# A minibinder against a bacterial DUF4242 domain-containing protein

The starting design is a 66-residue minibinder that lays two helices against a bacterial DUF4242 domain-containing protein. All structures and binding effects here are predicted from computer-generated interfaces, not measured.

Target sequence: MPKFIIERELPGAGALPQQELKAISQKSCDVLREMGPEVQWLESYITGDKIYCVYIAPNEGLIREHAQKGEFPINSVSRVMNVIDPTTAE

Starting design: DDEERKRETIANIRFYIRLVAKNTAGDPEAFREAKARALRYLEYIRKNFSPEIYEGALEAVREEFD

The binder's first helix runs from the target's strand residues E9 and N75, past F72 and P73, to the target helix bearing E20, A23, I24 and K27. Its second helix pairs R37 with target E20 and, with the following loop, gathers Y41, Y44, I45 and F49 around target P11.

## Trial 1: Y16V

Predicted affinity for the Y16V variant stays about the same. On the binder's first helix, Y16 lies against target L10, L16 and E20 and hydrogen-bonds to E20. Valine keeps only the L10 contact. New contacts from binder N12 to target F72 and binder F15 to target I24 may offset the loss. The starting design is retained.

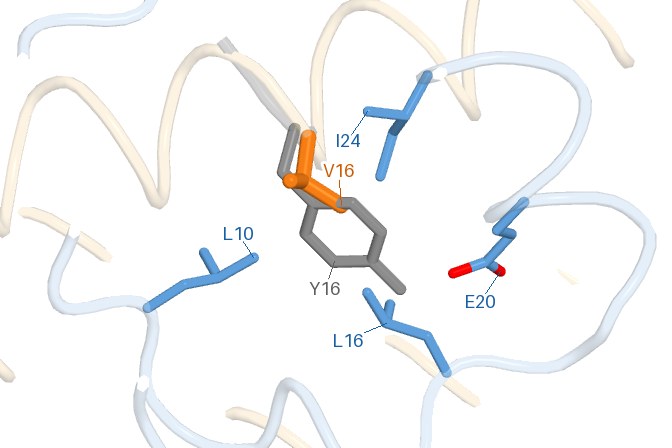
Y16V, with the old side chain in gray, the new one in orange, and target L10, L16, E20 and I24 in blue. These views use one predicted model apiece and draw its polar contacts as dashes; the text goes by what most predictions agree on, which may be fewer bonds.

## Trial 2: N12D

In modelled binding, the N12D variant is essentially unchanged. This first-helix asparagine hydrogen-bonds to the backbone of target E9 and touches P73. Aspartate exchanges that bond for a salt bridge with target R8 and adds contact with L10. Binder R5, however, now sits near the like-charged target K50, so gains and costs may cancel. The edit is not kept.

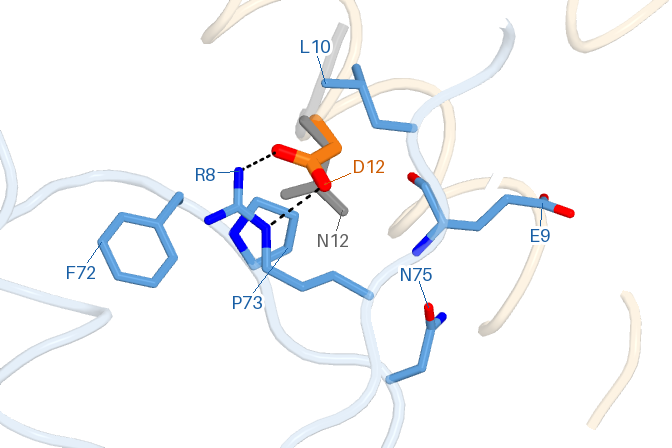
N12D beside target R8, E9, L10 and P73.

## Trial 3: Y41W

The computed interface for Y41W is likely on a par with that of the best design so far. Tryptophan, like the second-helix tyrosine it replaces, can donate a hydrogen bond, and it preserves the one to the backbone of target P11. Packing against that proline disappears at no evident cost. Tyrosine stays.

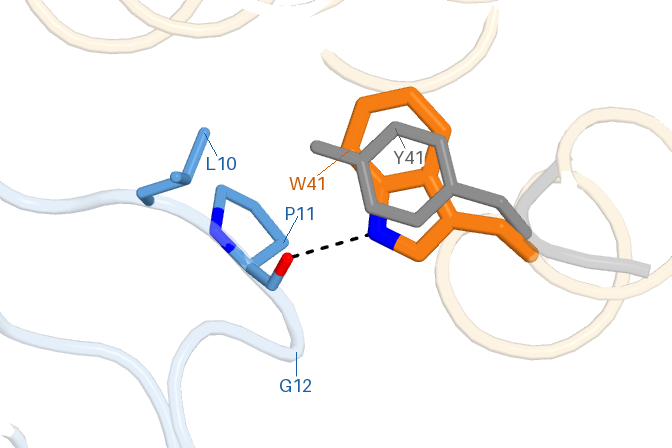
Y41W with target L10, P11 and G12.

## Trial 4: N12M

With N12M introduced, the binder's predicted affinity for the target rises. Methionine gives up the hydrogen bond to the target E9 backbone and stretches along R8, E9 and L10 while still touching P73. A flexible, nonpolar chain plausibly covers this strand better than the shorter, polar asparagine or aspartate. N12M is carried forward.

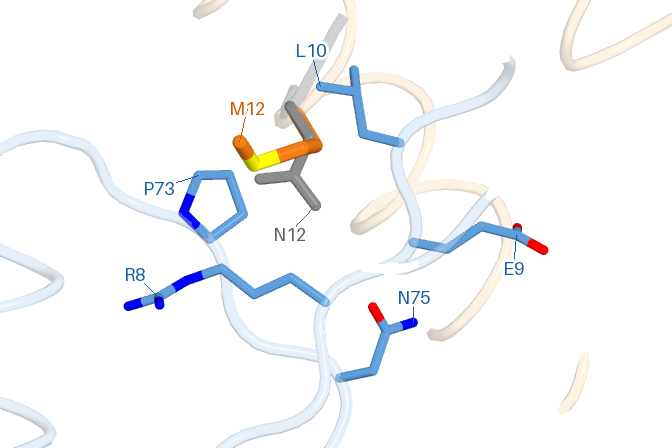
N12M alongside target R8, E9, L10 and P73.

## Trial 5: N23S and R37L

Introduce N23S and R37L, and the result is a steep decline in predicted binding. At binder position 23, on the first helix, both asparagine and serine merely graze target A23. On the second helix, R37 rests on target P17 and forms a salt bridge with E20, whereas leucine is uncharged and hardly reaches either. The lost charge pair is the likelier cause, though neither edit is tested alone. Both are dropped.

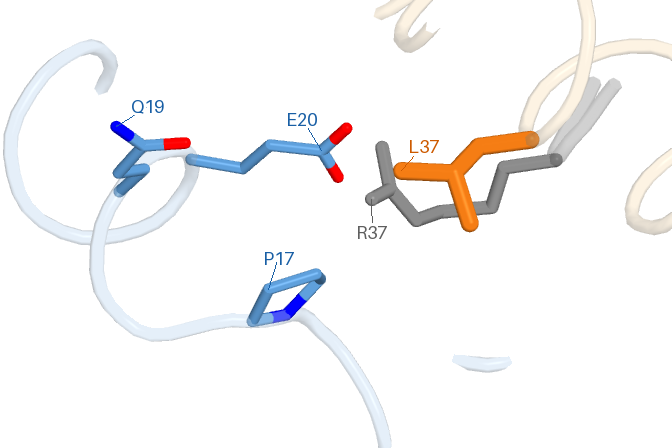
R37L near target P17, Q19 and E20.

## Trial 6: Y16A

Predicted affinity for the Y16A variant goes down. Alanine touches target L10 but loses tyrosine's contacts with L16 and E20. Valine loses the same contacts in the starting design without penalty, so those losses alone do not explain the result. Valine's extra nonpolar bulk may matter, as may the different neighbor at binder position 12. Y16 remains.

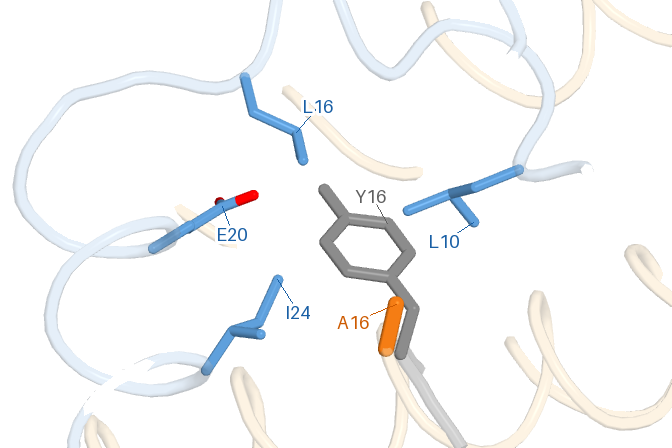
Y16A facing target L10, L16, E20 and I24.

## Trial 7: Y44R

In modelled binding, the Y44R variant is severely impaired. From the second helix, Y44 covers target P11 and G12 and hydrogen-bonds to D49. Arginine might seem a natural partner for that aspartate, but the variant cannot be placed reliably, leaving its contacts unknown. The site may need a flat ring against the loop as well as a polar tip. The edit is discarded.

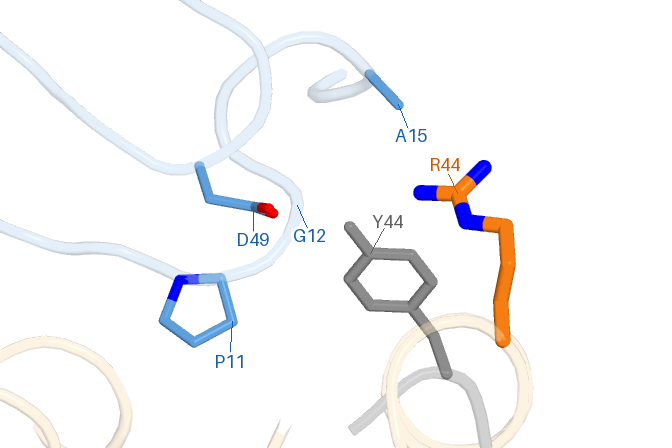
Y44R laid onto the earlier design's pose, with target P11, G12, A15 and D49.

## Trial 8: F15K

The computed interface for F15K is likely far worse than that of the best design so far. On the first helix, F15 nestles against target K27 and F72. Lysine's placement is too uncertain to assign contacts. A reasonable inference is that removing an aromatic partner for F72 and bringing positive charge toward K27 are both unfavorable. The edit is not adopted.

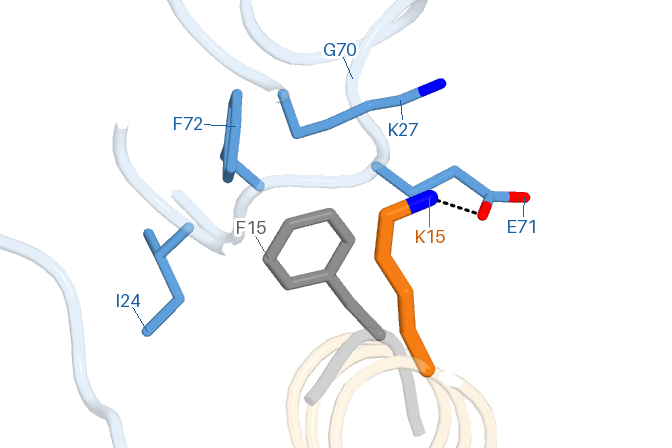
F15K with target I24, K27, G70, E71 and F72.

## Trial 9: E8T and F15W

With E8T and F15W introduced on the first helix, predicted affinity rises. Threonine keeps glutamate's contact with target N75 and adds P73. Tryptophan retains target K27 and F72, extends to I24 and E71, and hydrogen-bonds to the backbone of G70. Its broader ring and NH donor seem well suited to spanning the target's helix and loop, but the gain can be credited only to the pair. Both edits are carried forward.

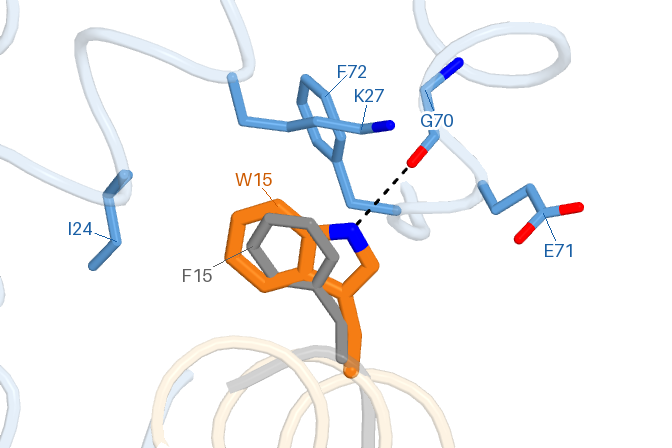
F15W among target I24, K27, G70, E71 and F72.

## Trial 10: R5Y and W15L

Introduce R5Y and W15L, and a decline in binding is predicted. Early in the first helix, R5 forms a salt bridge with target E7, touches N75 and lies near the positive K50. Tyrosine instead meets target E9 and hydrogen-bonds to it. Leucine keeps only F72 of tryptophan's target partners, and binder T9 loses its hydrogen bond to target E9. Reduced coverage and lost polar pairings could both contribute. Neither edit is kept.

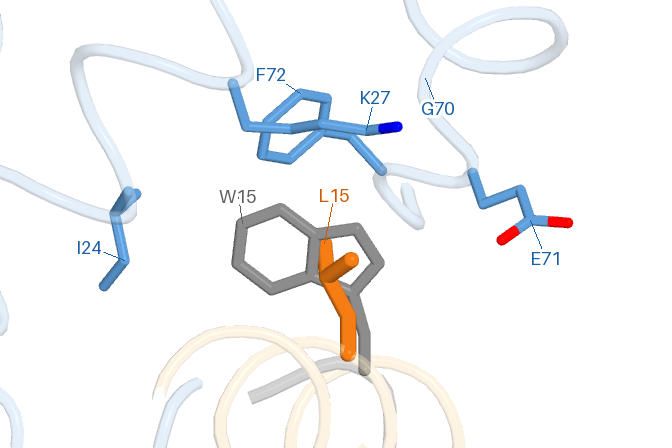
W15L beside target I24, K27, G70, E71 and F72.

## Trial 11: T24Q

Predicted affinity for the T24Q variant goes down sharply. Late in the first helix, T24 only brushes target Q19, and the longer glutamine finds no lasting partner. Elsewhere, binder W15 loses touch with target K27, and binder Y44 no longer lies against target D49. These changes hint at a shifted fit, but the local contacts do not explain so large a drop. T24 stays.

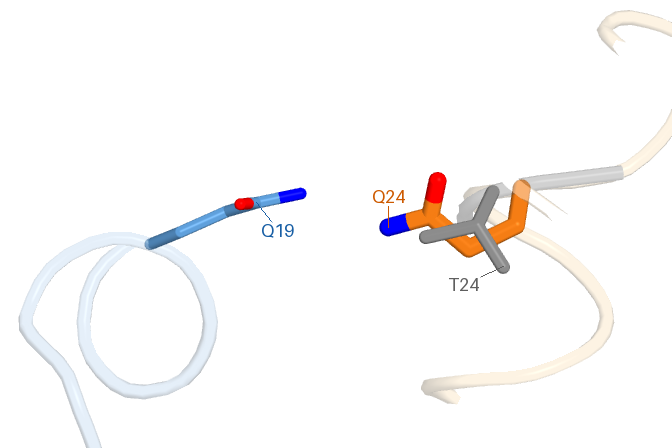
T24Q near target Q19.

## Trial 12: R5V and T9M

In modelled binding, the variant carrying R5V and T9M is greatly impaired. The short, neutral valine loses arginine's salt bridge to target E7 and makes no consistent contact. One helical turn along, methionine preserves threonine's packing against target E9 and P11 but lacks its hydroxyl, and the hydrogen bond to E9 goes. Removing both polar links to this strand may explain the fall, though their shares are unknown. Both edits are dropped.

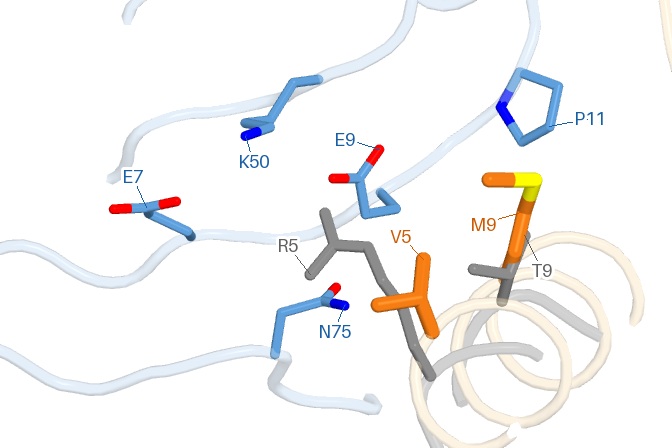
T9M and R5V with target E7, E9, P11, K50 and N75.

## Trial 13: F49L

The computed interface for F49L is likely about equal to that of the best design so far. In the binder's loop, F49 touches target P11 and D49, while leucine reaches only P11. A smaller nonpolar group apparently suffices here. Binder T9 also loses its hydrogen bond to target E9, suggesting that this bond alone is dispensable. F49 is retained.

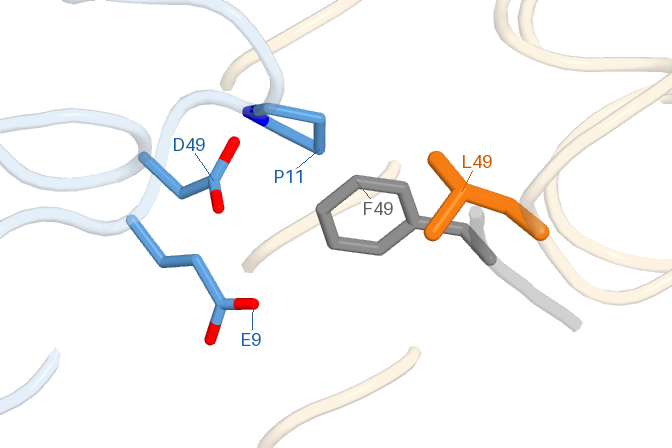
F49L next to target E9, P11 and D49.

## Trial 14: T9I and Y41W

With T9I and Y41W introduced, predicted affinity holds roughly steady. Isoleucine sits against target E9 and P11 without threonine's hydrogen bond, and tryptophan again keeps only the bond to the P11 backbone. Binder R5 loses its salt bridge with target E7 but also escapes the like charge of K50. Both polar links removed in trial 12 are therefore absent here at little cost, so their loss cannot fully explain that result. Neither edit is carried forward.

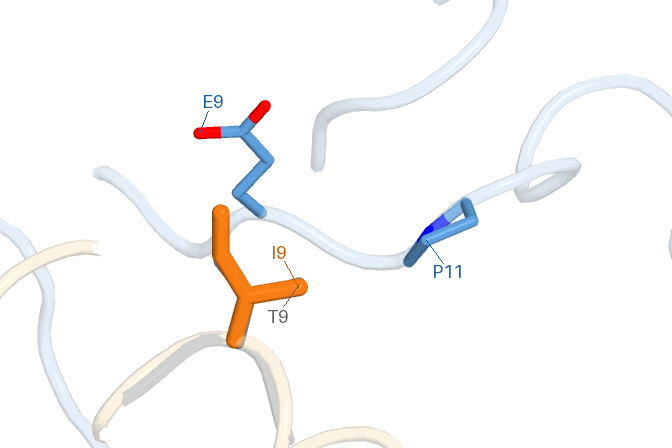
T9I against target E9 and P11.

## Trial 15: Y41R

Introduce Y41R, and the prediction is an improvement in binding. Tyrosine rests on target P11 and bonds to its backbone. Arginine hydrogen-bonds to the backbones of both P11 and G12 and lies against G12, while binder R37 gains packing against target E20. Arginine's reach and multiple donors plausibly suit this loop's carbonyls better than the single donor of tyrosine or tryptophan. Y41R is carried forward.

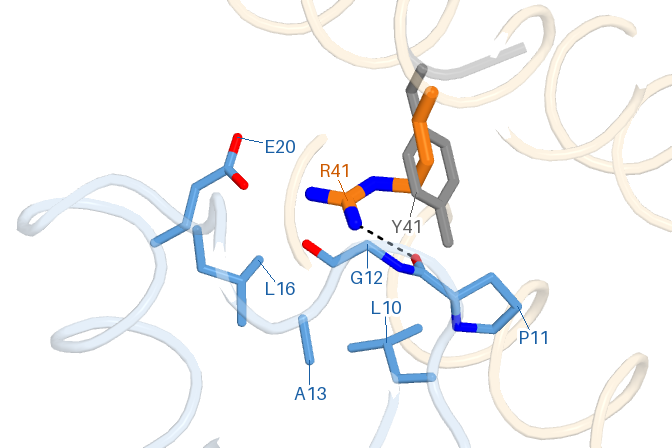
Y41R with target P11, G12, A13 and E20.

## Trial 16: Y44S

Predicted affinity for the Y44S variant goes down. Tyrosine spans target P11, G12 and D49 and hydrogen-bonds to D49, whereas serine maintains no contact. It still offers a hydroxyl but is probably too short to deliver it. Together with Y44R, this points to the value of the ring's shape and reach. Y44 stays.

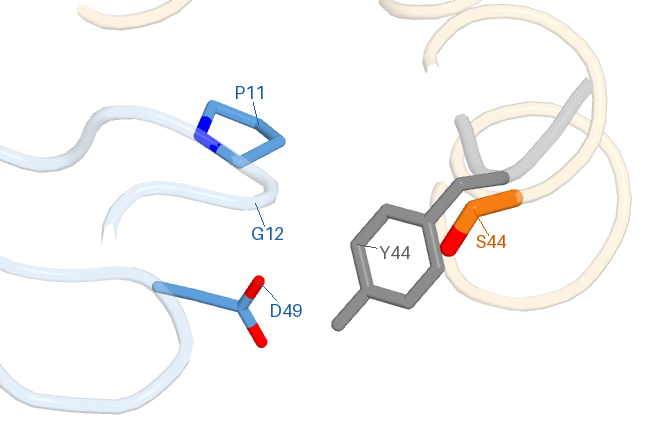
Y44S opposite target P11, G12 and D49.

## Trial 17: Y16F

In modelled binding, the Y16F variant is about unchanged. Phenylalanine loses the hydrogen bond to target E20, keeps the packing against L10, L16 and E20, and adds I24. Meanwhile, binder R41 leaves the target's P11 and G12 backbone for a salt bridge with E20. The hydroxyl appears dispensable, perhaps because arginine takes over its partner. The edit is not kept.

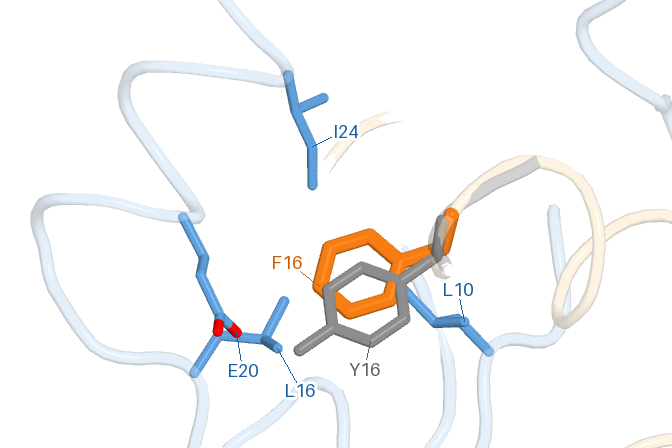
Y16F among target L10, L16, E20 and I24.

## The final design

The best design overall comes from trial 15 and carries E8T, N12M, F15W and Y41R. It is predicted to bind far better than the starting design, and its interface is modelled with confidence.

Final sequence: DDEERKRTTIAMIRWYIRLVAKNTAGDPEAFREAKARALRRLEYIRKNFSPEIYEGALEAVREEFD

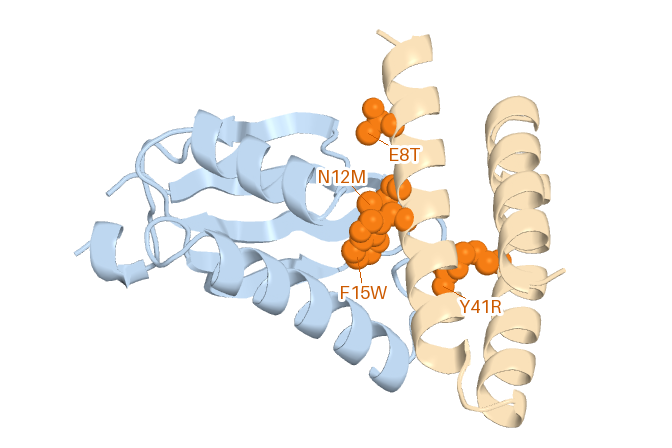
The final complex, with the target in pale blue, the binder in pale orange, and side chains that differ from the start as orange spheres.

## What this target wants from a binder

On the binder's first helix, the predictions favor broad side-chain packing: methionine at 12 along the target's R8 to L10 strand, and tryptophan at 15 against target I24, K27 and the G70 to P73 loop, together with threonine at 8. Position 16, over target L10, accepts tyrosine, phenylalanine or, at least in the starting design, valine.

On the second helix, they favor arginine at 37 opposite target E20, arginine at 41 within reach of the target's P11 and G12 backbone, and tyrosine at 44 covering that loop and bonding to target D49. Around target P11 there is some latitude, with leucine tolerated at binder position 49, and isoleucine at 9 alongside tryptophan at 41.

The predictions argue against lysine at binder position 15, alanine at 16, arginine or serine at 44 and, for unclear reasons, glutamine at 24. They also disfavor N23S with R37L, R5Y with W15L, and R5V with T9M, each known only as a pair.